An arginine on a helix of the DUF306 domain-containing protein from Shimia stood out in this site: the starting antibody Fv held it with both an aspartate and a tyrosine. Around it lay a mix of charged and hydrophobic residues from helices, strands and loops. All structures and binding changes here were computed, not measured.

Target sequence: MKAAITACALICATASASAAQSLIGTWTCARDTVQSTALSNVTFDANGRLNALVNITFLGVDQKVFAQARYRSDYVFEAGTLSDTPVGASINAFTIDGEDARKSDHAERLRMSLLDGAAGAAKVQFTSENYMLITPGGDPINCVRMK

Starting Fv: VH: QVQLQQSDAELVKPGASVKISCKASGYTFTDYDMHWAKQKPEQGLEWIGYINLRDGVTKYNEKFKGKATLTADKSSSTAYMQLNSLTSEDSAVYFCKRGVRDHWGQGTTLTVSS VL: DIQMTQSPASLSVSVGETVTITCRASENIGSFLAWYQQKQGKSPQLLVYAASNLKDGVPSRFSGSGSGTQYSLKINSLQSEDFGSYYCQHLYGLPFTFGGGTRLEIK

Modelled complex:
């Protein structure tokens, strides 16, 4: 569980300004790793704020672990490179085998991994005005613009 | 400019209570947790706890449960730490800190003496 | 509680020398470790987050490294403004314990 939680934290970091209008709006993003499947709604606003609602299913553990988190950051997008600085996170739901575990150390560790995880620059490739691929130095994040 | 302005130094008697304030400016107050730490002159830093300003959830170091109470007033963008049943062991500098990555208050010196 | 053992407790060095400060955690903290600098009479300031990431504005002569239970802060070519106290803190689980500190003094 700890390794799967840490891997999820890598999903949530980076931003830029000069191409921000093409990022601006709300996207549905998906990332599959060996440790987790994440599905999120990510909003980039014109003021350089990123807001995300992330649904995470953890893999490779004996128990069924699910989380929903809200994440906020200040983003910078420049020359095709996205980076961000975490601002805040809250755990809306955290369940282990269907039981509420929001007060657990595991939930707090996920929250802290979102806030203190290693931020890296991610490359953004727009395949159309409604599709982008974000490559953060690991498994890619596929995003579709929401209508 | 992000600023955390803490209340002035306090000189108090044993058994009293004190409420230290931390007024935030230059950012959206509820976006970050507010952490508190204690530092005695010849000793290092101790983490006291945090308050999640978006949902009001508090977490404490067990050493400070019953000693410290963390609260906030969203309308004035001010976080508070109340310290109860003061003893000379509570004499220290107390800091507020925004989130995990930066911005400490200037510190509030508490002296507990008879 | 996860204990953070920081060494050395104090160190006298000259400007231009290279200094290494270490923190050992009593259990694996997954690189959730911060380093702070505190100059006398001032608040601590963050230098390094997530074990190895320099905060913006921190001089490149500072570097953090390590994983698991062993972490280091290195200061290359020490400058006069680098004297003061240094602390590590883990952010792996509650409570977020600090190391005991390292006082760096001019020889």
């Amino acid at each position: 569980m700890k390794a799967a939680i840490t891997a999820c934290a890598l999903i949530c970091a980076t931003a830029s300004a000069s191409a921000a209008q093409s990022l601006i709006g709300t996207w549905t993003c998906a990332r599959d790793t060996v440790q987790s499947t994440a599905l999120s709604n990510v909003t980039f606003d014109a003021n350089g704020r990123l807001n995300a609602l992330v649904n995470i299913t953890f893999l490779g553990v004996d128990q069924k672990v699910f989380a929903q988190a809200r994440y906020r950051s200040d983003y910078v997008f420049e020359a095709g490179t996205l980076s961000d600085t975490p601002v805040g996170a809250s755990i809306n739901a955290f369940t282990i085998d269907g039981e509420d575990a929001r007060k657990s150390d595991h939930a707090e560790r996920l929250r802290m991994s979102l806030l203190d995880g290693a931020a890296g620059a991610a490359k953004v490739q727009f395949t159309s005005e409604n599709y982008m691929l974000i490559t953060p130095g690991g498994d890619p994040i596929n995003c579709v613009r929401m209508k | 400019q992000v600023q955390l302005q803490q209340s002035d130094a306090e000189l108090v008697k044993p058994g009293a209570s004190v409420k230290i304030s931390c007024k935030a400016s230059g950012y959206t107050f509820t976006d970050y947790d507010m952490h508190w730490a204690k530092q005695k002159p010849e000793q290092g830093l101790e983490w006291i706890g945090y308050i999640n300003l978006r949902d009001g959830v508090t977490k404490y170091n067990e050493k400070f449960k019953g000693k410290a109470t963390l609260t906030a007033d969203k309308s004035s963008s001010t976080a508070y730490m109340q310290l109860n049943s003061l003893t000379s062991e509570d004499s220290a500098v107390y800091f507020c800190k925004r989130g995990v990555r930066d911005h400490w208050g200037q510190g509030t010196t508490l002296t507990v003496s008879s | 509680d996860i204990q953070m053992t920081q060494s050395p407790a104090s160190l006298s060095v000259s400007v231009g020398e290279t200094v290494t400060i270490t923190c050992r955690a009593s259990e694996n903290i997954g690189s959730f470790l911060a380093w702070y600098q505190q100059k006398q009479g001032k608040s601590p300031q963050l230098l390094v987050y997530a074990a190895s990431n320099l905060k913006d504005g921190v001089p490149s002569r500072f570097s953090g490294s390590g994983s698991g239970t062993q972490y280091s802060l290195k200061i290359n070519s020490l400058q006069s403004e680098d004297f003061g106290s240094y602390y590590c803190q883990h952010l792996y689980g509650l409570p977020f314990t600090f190391g005991g500190g390292t006082r760096l003094e001019i020889k």

Numbering runs sequentially along each chain, without an antibody scheme. Each trial was built on and compared with the best design so far, the template.

## Trial 1: heavy-chain Arg101

Following mutation of heavy-chain arginine 101 to leucine, the predicted complex was far less stable. This CDR-H3 arginine had rested against target Pro86 and hydrogen-bonded to the backbone of target Gly117. The variant could not be placed reliably, but leucine's inability to make that bond was a plausible cause.

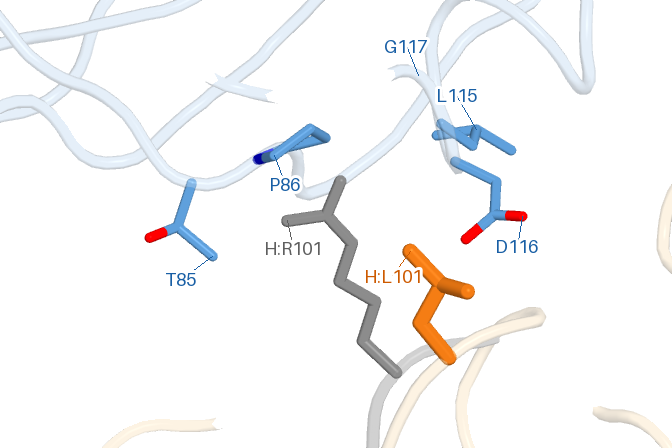
Heavy-chain arginine 101 (gray) to leucine (orange), overlaid on the template's pose near target Pro86 and Gly117 (blue). Only one of the repeated predictions is pictured each time, with dashes for its possible hydrogen bonds; the text follows the consensus of the predictions, so the two can differ.

## Trial 2: light-chain Tyr92

The outcome of light-chain tyrosine 92 to phenylalanine was a large loss of predicted binding. In CDR-L3, the tyrosine had touched target Lys2 and Arg109 and hydrogen-bonded to the lysine. No dependable pose emerged, and since phenylalanine lacks only the hydroxyl, that group apparently mattered.

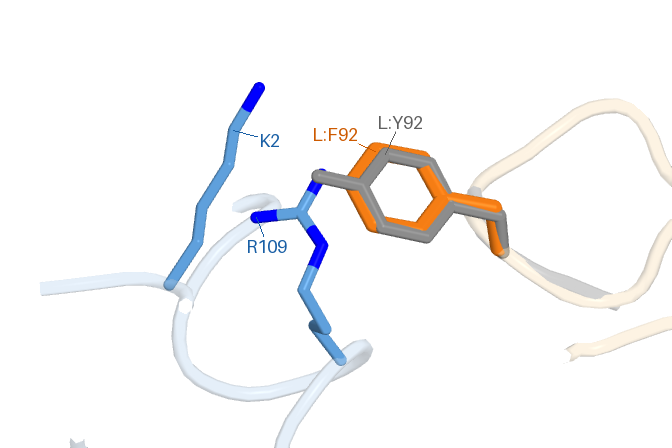
Light-chain tyrosine 92 to phenylalanine, overlaid on the template's pose near target Lys2 and Arg109.

## Trial 3: heavy-chain Tyr50

The heavy-chain tyrosine 50 to asparagine variant was predicted to bind far less strongly. This CDR-H2 tyrosine had lain against target Glu108 and Arg111, hydrogen-bonding to both. Asparagine is polar but was probably too short to do either job, although its placement was uncertain.

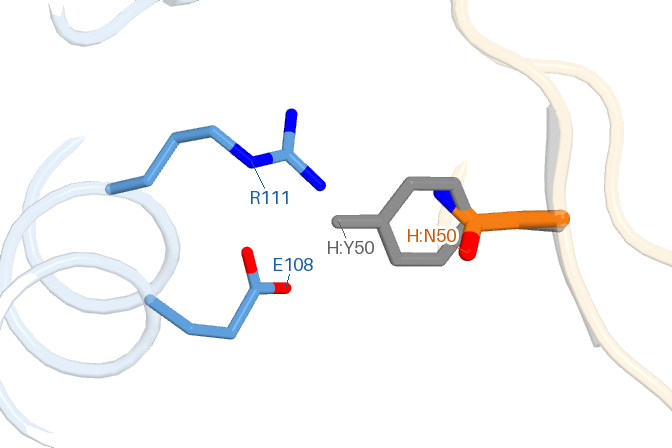
Heavy-chain tyrosine 50 to asparagine, overlaid on the template's pose near target Glu108 and Arg111.

## Trial 4: heavy-chain Asn52

After mutation of heavy-chain asparagine 52 to arginine, the modelled complex was much less stable. The CDR-H2 asparagine had only grazed target Ala89 and Arg111, so lost contacts explained little. The variant had no clear pose; a bulky cation may have crowded or repelled target Arg111.

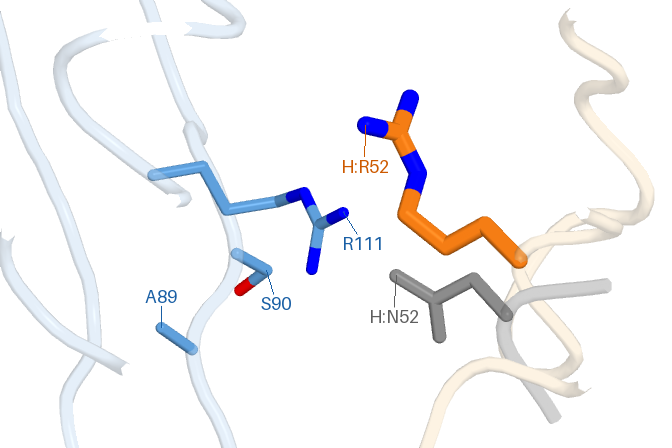
Heavy-chain asparagine 52 to arginine, with target Ala89, Ser90 and Arg111.

## Trial 5: heavy-chain Asp31

Heavy-chain aspartate 31 to threonine brought a large loss of computed binding. The CDR-H1 aspartate had formed a salt bridge with target Arg49 and touched target Val87. Neutral threonine cannot keep that charge pair, which may be why no convincing complex emerged.

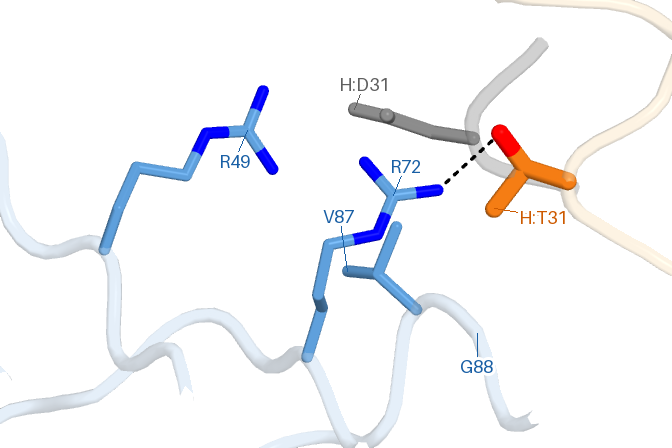
Heavy-chain aspartate 31 to threonine, with target Arg49, Arg72 and Val87.

## Trial 6: heavy-chain Arg101

The heavy-chain arginine 101 to tryptophan variant was expected to bind much more weakly. Its contacts could not be assigned. A large ring might cover target Pro86, but bulk seemingly could not replace arginine's charge or its flexible reach to the target's Gly117 backbone.

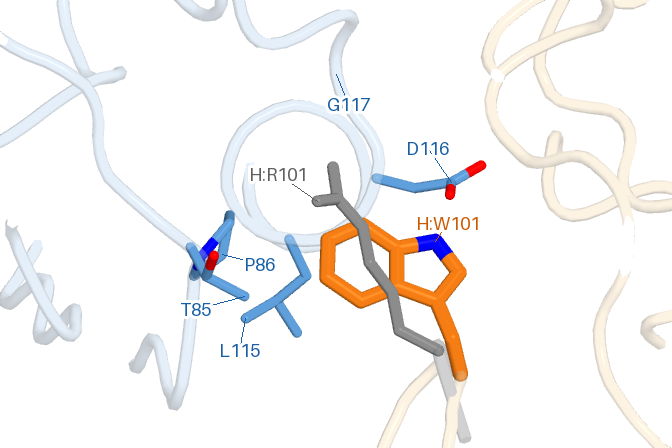
Heavy-chain arginine 101 to tryptophan, overlaid on the template's pose near target Pro86 and Gly117.

## Trial 7: heavy-chain Asp55 and light-chain Phe32

Following heavy-chain aspartate 55 to serine plus light-chain phenylalanine 32 to serine, the predicted complex was far less stable and had no reliable pose. The CDR-H2 aspartate had made no lasting contact, whereas the CDR-L1 ring had covered target Ser113 and Asp116. Losing the ring was a plausible cause, but the pair left the blame unresolved.

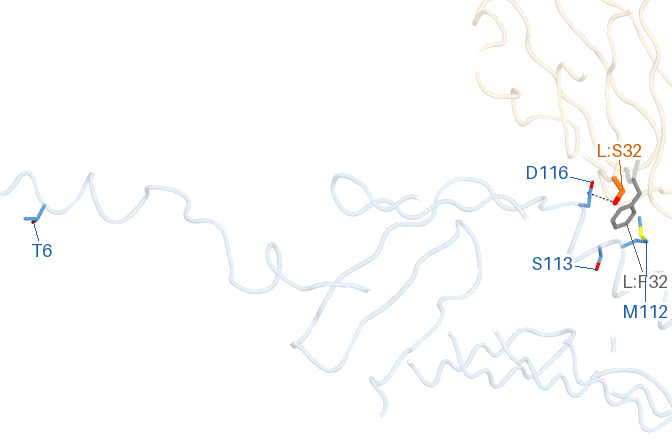
Light-chain phenylalanine 32 to serine, with target Met112, Ser113 and Asp116.

## Trial 8: light-chain Phe96

The outcome of light-chain phenylalanine 96 to leucine was a gain in predicted binding. Both side chains at this CDR-L3 position pressed against target Met112, so the contacts alone did not explain it. Perhaps the smaller hydrophobe fitted the methionine more comfortably. This variant became the template.

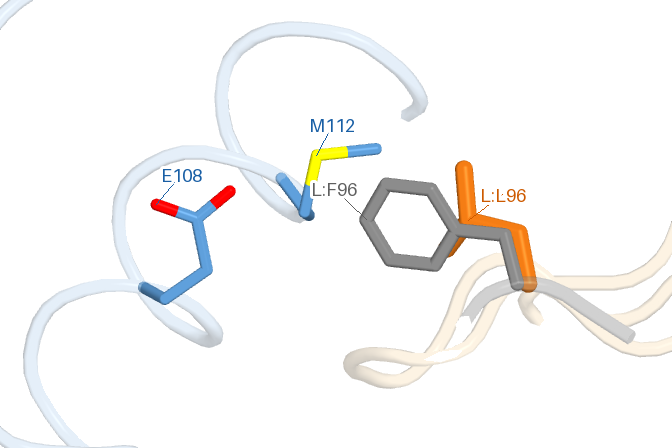
Light-chain phenylalanine 96 to leucine, with target Glu108 and Met112.

## Trial 9: heavy-chain Arg101

The heavy-chain arginine 101 to glycine variant was predicted to bind far less strongly. In the new template, the arginine still bonded to the backbone of target Gly117. Glycine removed the side chain and may also have loosened the loop; no trustworthy pose was found.

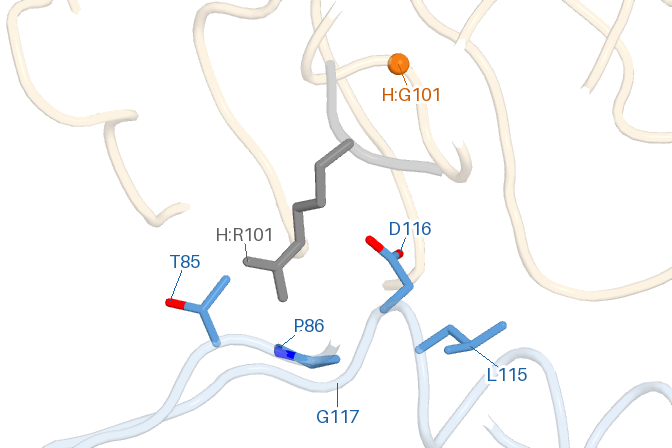
Heavy-chain arginine 101 to glycine, overlaid on the template's pose near target Asp116 and Gly117.

## Trial 10: light-chain Phe32 and Leu91

With light-chain phenylalanine 32 to histidine and light-chain leucine 91 to glutamate, the modelled complex was about equally stable. Histidine kept the ring's contacts with target Ser113 and Asp116 and added a hydrogen bond to the latter. Glutamate, in CDR-L3, replaced leucine's packing against that aspartate with a nearby like charge, and light-chain Leu96 lost touch with target Met112. Gains and penalties may have cancelled. Neither mutation was kept.

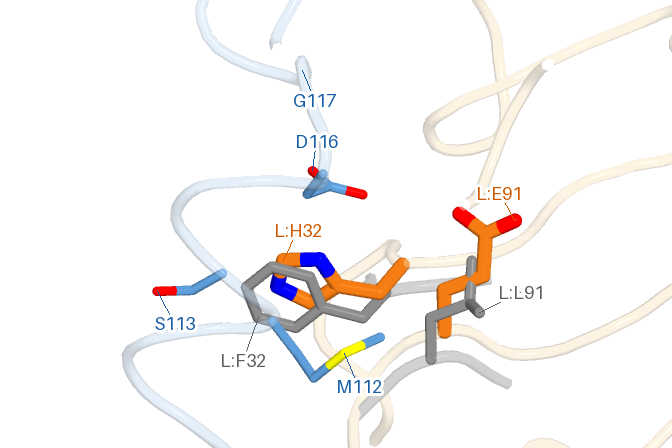
Light-chain phenylalanine 32 to histidine and leucine 91 to glutamate, with target Met112, Ser113 and Asp116.

## Trial 11: heavy-chain Arg101

Heavy-chain arginine 101 to leucine, repeated on the current template, caused a large loss of predicted binding. The pose was again unresolved, suggesting that light-chain Leu96 had not made the bond to target Gly117 dispensable.

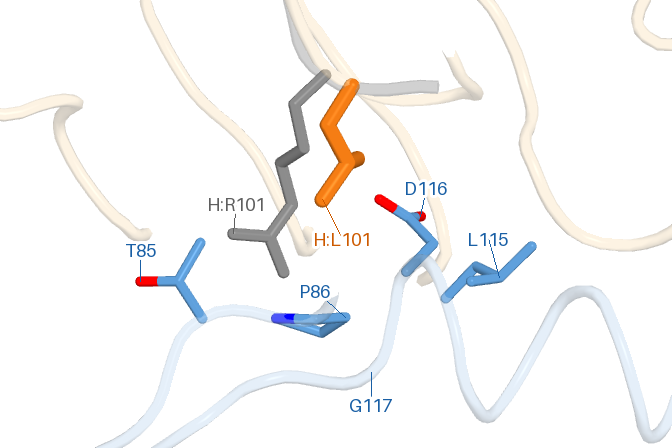
Heavy-chain arginine 101 to leucine, overlaid on the template's pose near target Pro86, Asp116 and Gly117.

## Trial 12: light-chain Tyr49

The light-chain tyrosine 49 to isoleucine variant was computed to bind far more weakly, without a settled pose. This framework tyrosine had only brushed target Asp116, Gly117 and Ala119, too little to explain the loss. Its ring may have supported the neighbouring binding loops.

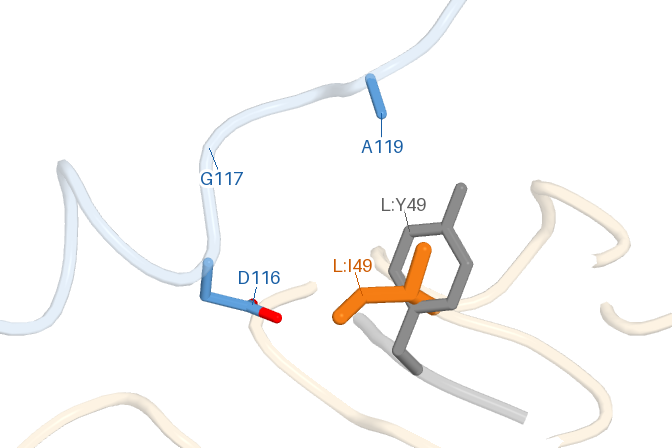
Light-chain tyrosine 49 to isoleucine, with target Asp116, Gly117 and Ala119.

## Trial 13: heavy-chain Tyr32 and light-chain Leu91

Following heavy-chain tyrosine 32 to valine and light-chain leucine 91 to histidine, the predicted complex was much less stable. The CDR-H1 tyrosine had leaned on target Val87, and the leucine on target Asp116. Either contact could have suffered, but with paired mutations and no reliable structure, the cause remained open.

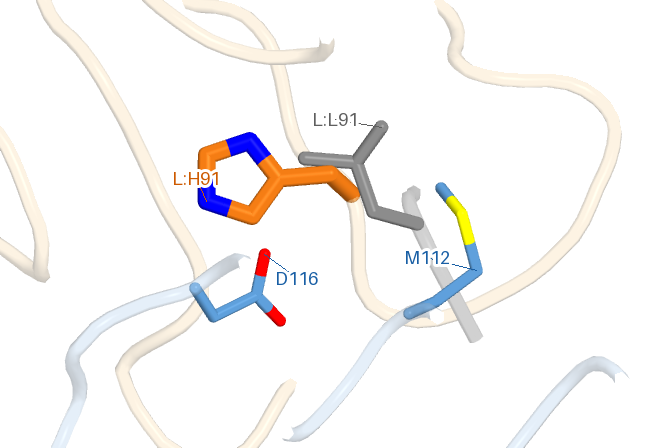
Light-chain leucine 91 to histidine, with target Met112 and Asp116.

## Trial 14: heavy-chain Val100 and light-chain Leu91

The outcome of heavy-chain valine 100 to isoleucine plus light-chain leucine 91 to arginine was a gain in computed binding. In CDR-H3, the longer isoleucine kept valine's contact with target Leu115 and also reached target Asp116. Arginine preserved leucine's packing against that aspartate and added a salt bridge. Together these apparently outweighed the lost contact between light-chain Leu96 and target Met112, though neither mutation was tested alone. Both entered the template.

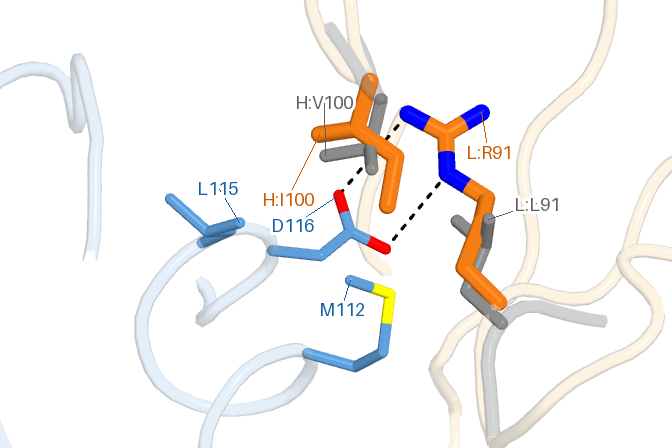
Heavy-chain valine 100 to isoleucine and light-chain leucine 91 to arginine, with target Met112, Leu115 and Asp116.

## Trial 15: heavy-chain Tyr50

The heavy-chain tyrosine 50 to threonine variant was predicted to bind far less strongly. Tyrosine's packing and hydrogen bonds with target Glu108 and Arg111 vanished, and threonine made no persistent contact. Like asparagine, it was probably too short. A new contact between heavy-chain Ile100 and target Met112 did not compensate.

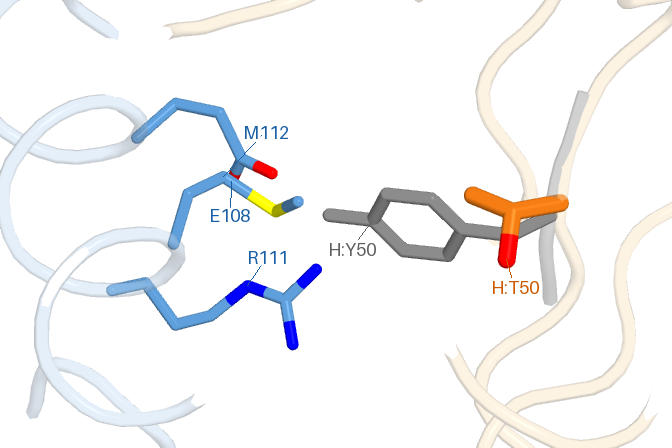
Heavy-chain tyrosine 50 to threonine, with target Glu108, Arg111 and Met112.

## Trial 16: heavy-chain Tyr50

After mutation of heavy-chain tyrosine 50 to tryptophan, the modelled complex was less stable. Tryptophan lay against target Glu108 and Met112, and light-chain Leu94 also reached that methionine, but tyrosine's hydrogen bonds and its contact with target Arg111 were gone. Retained packing may explain why this cost less than asparagine or threonine had.

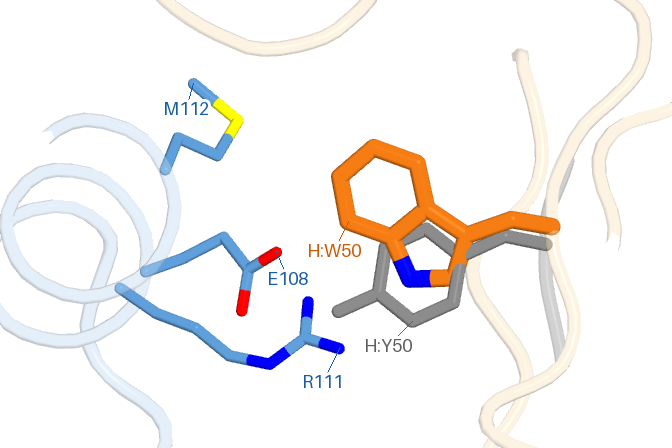
Heavy-chain tyrosine 50 to tryptophan, with target Glu108, Arg111 and Met112.

## What the target wanted

The best design carried heavy-chain valine 100 to isoleucine, light-chain leucine 91 to arginine and light-chain phenylalanine 96 to leucine. Its predicted binding was far better than the starting Fv's, and its interface was modelled with confidence.

Final Fv: VH: QVQLQQSDAELVKPGASVKISCKASGYTFTDYDMHWAKQKPEQGLEWIGYINLRDGVTKYNEKFKGKATLTADKSSSTAYMQLNSLTSEDSAVYFCKRGIRDHWGQGTTLTVSS VL: DIQMTQSPASLSVSVGETVTITCRASENIGSFLAWYQQKQGKSPQLLVYAASNLKDGVPSRFSGSGSGTQYSLKINSLQSEDFGSYYCQHRYGLPLTFGGGTRLEIK

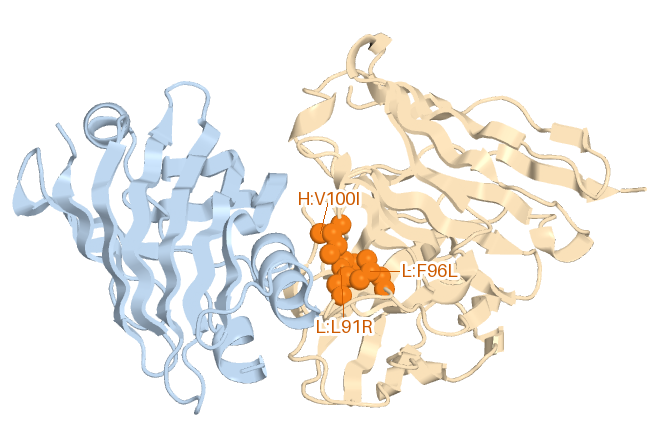
The final complex, with the target pale blue, the binder pale orange and the mutated side chains as orange spheres.

The predictions favored positive charge and close packing around target Asp116. In the final model, light-chain Arg91 and heavy-chain Arg101 both formed salt bridges with it, while heavy-chain Ile100 and the ring of light-chain Phe32 lay against it. Heavy-chain Arg101 also held the target's Gly117 backbone, and tolerated none of the replacements tried. At light-chain position 96, leucine was preferred to phenylalanine.

Elsewhere, they favored heavy-chain Tyr50, with both ring and hydroxyl, against target Glu108 and Arg111, and an acid at heavy-chain position 31 facing target Arg49. Heavy-chain Asp33 paired with target Arg111 but was never varied. Light-chain positions 49 and 92 were best left as tyrosines, although the latter's bond to target Lys2 was absent from the final model. The predictions argued against shortening heavy-chain Tyr50, removing the charge at heavy-chain positions 31 or 101, placing arginine at heavy-chain position 52, and assuming that a residue with little contact was free to change.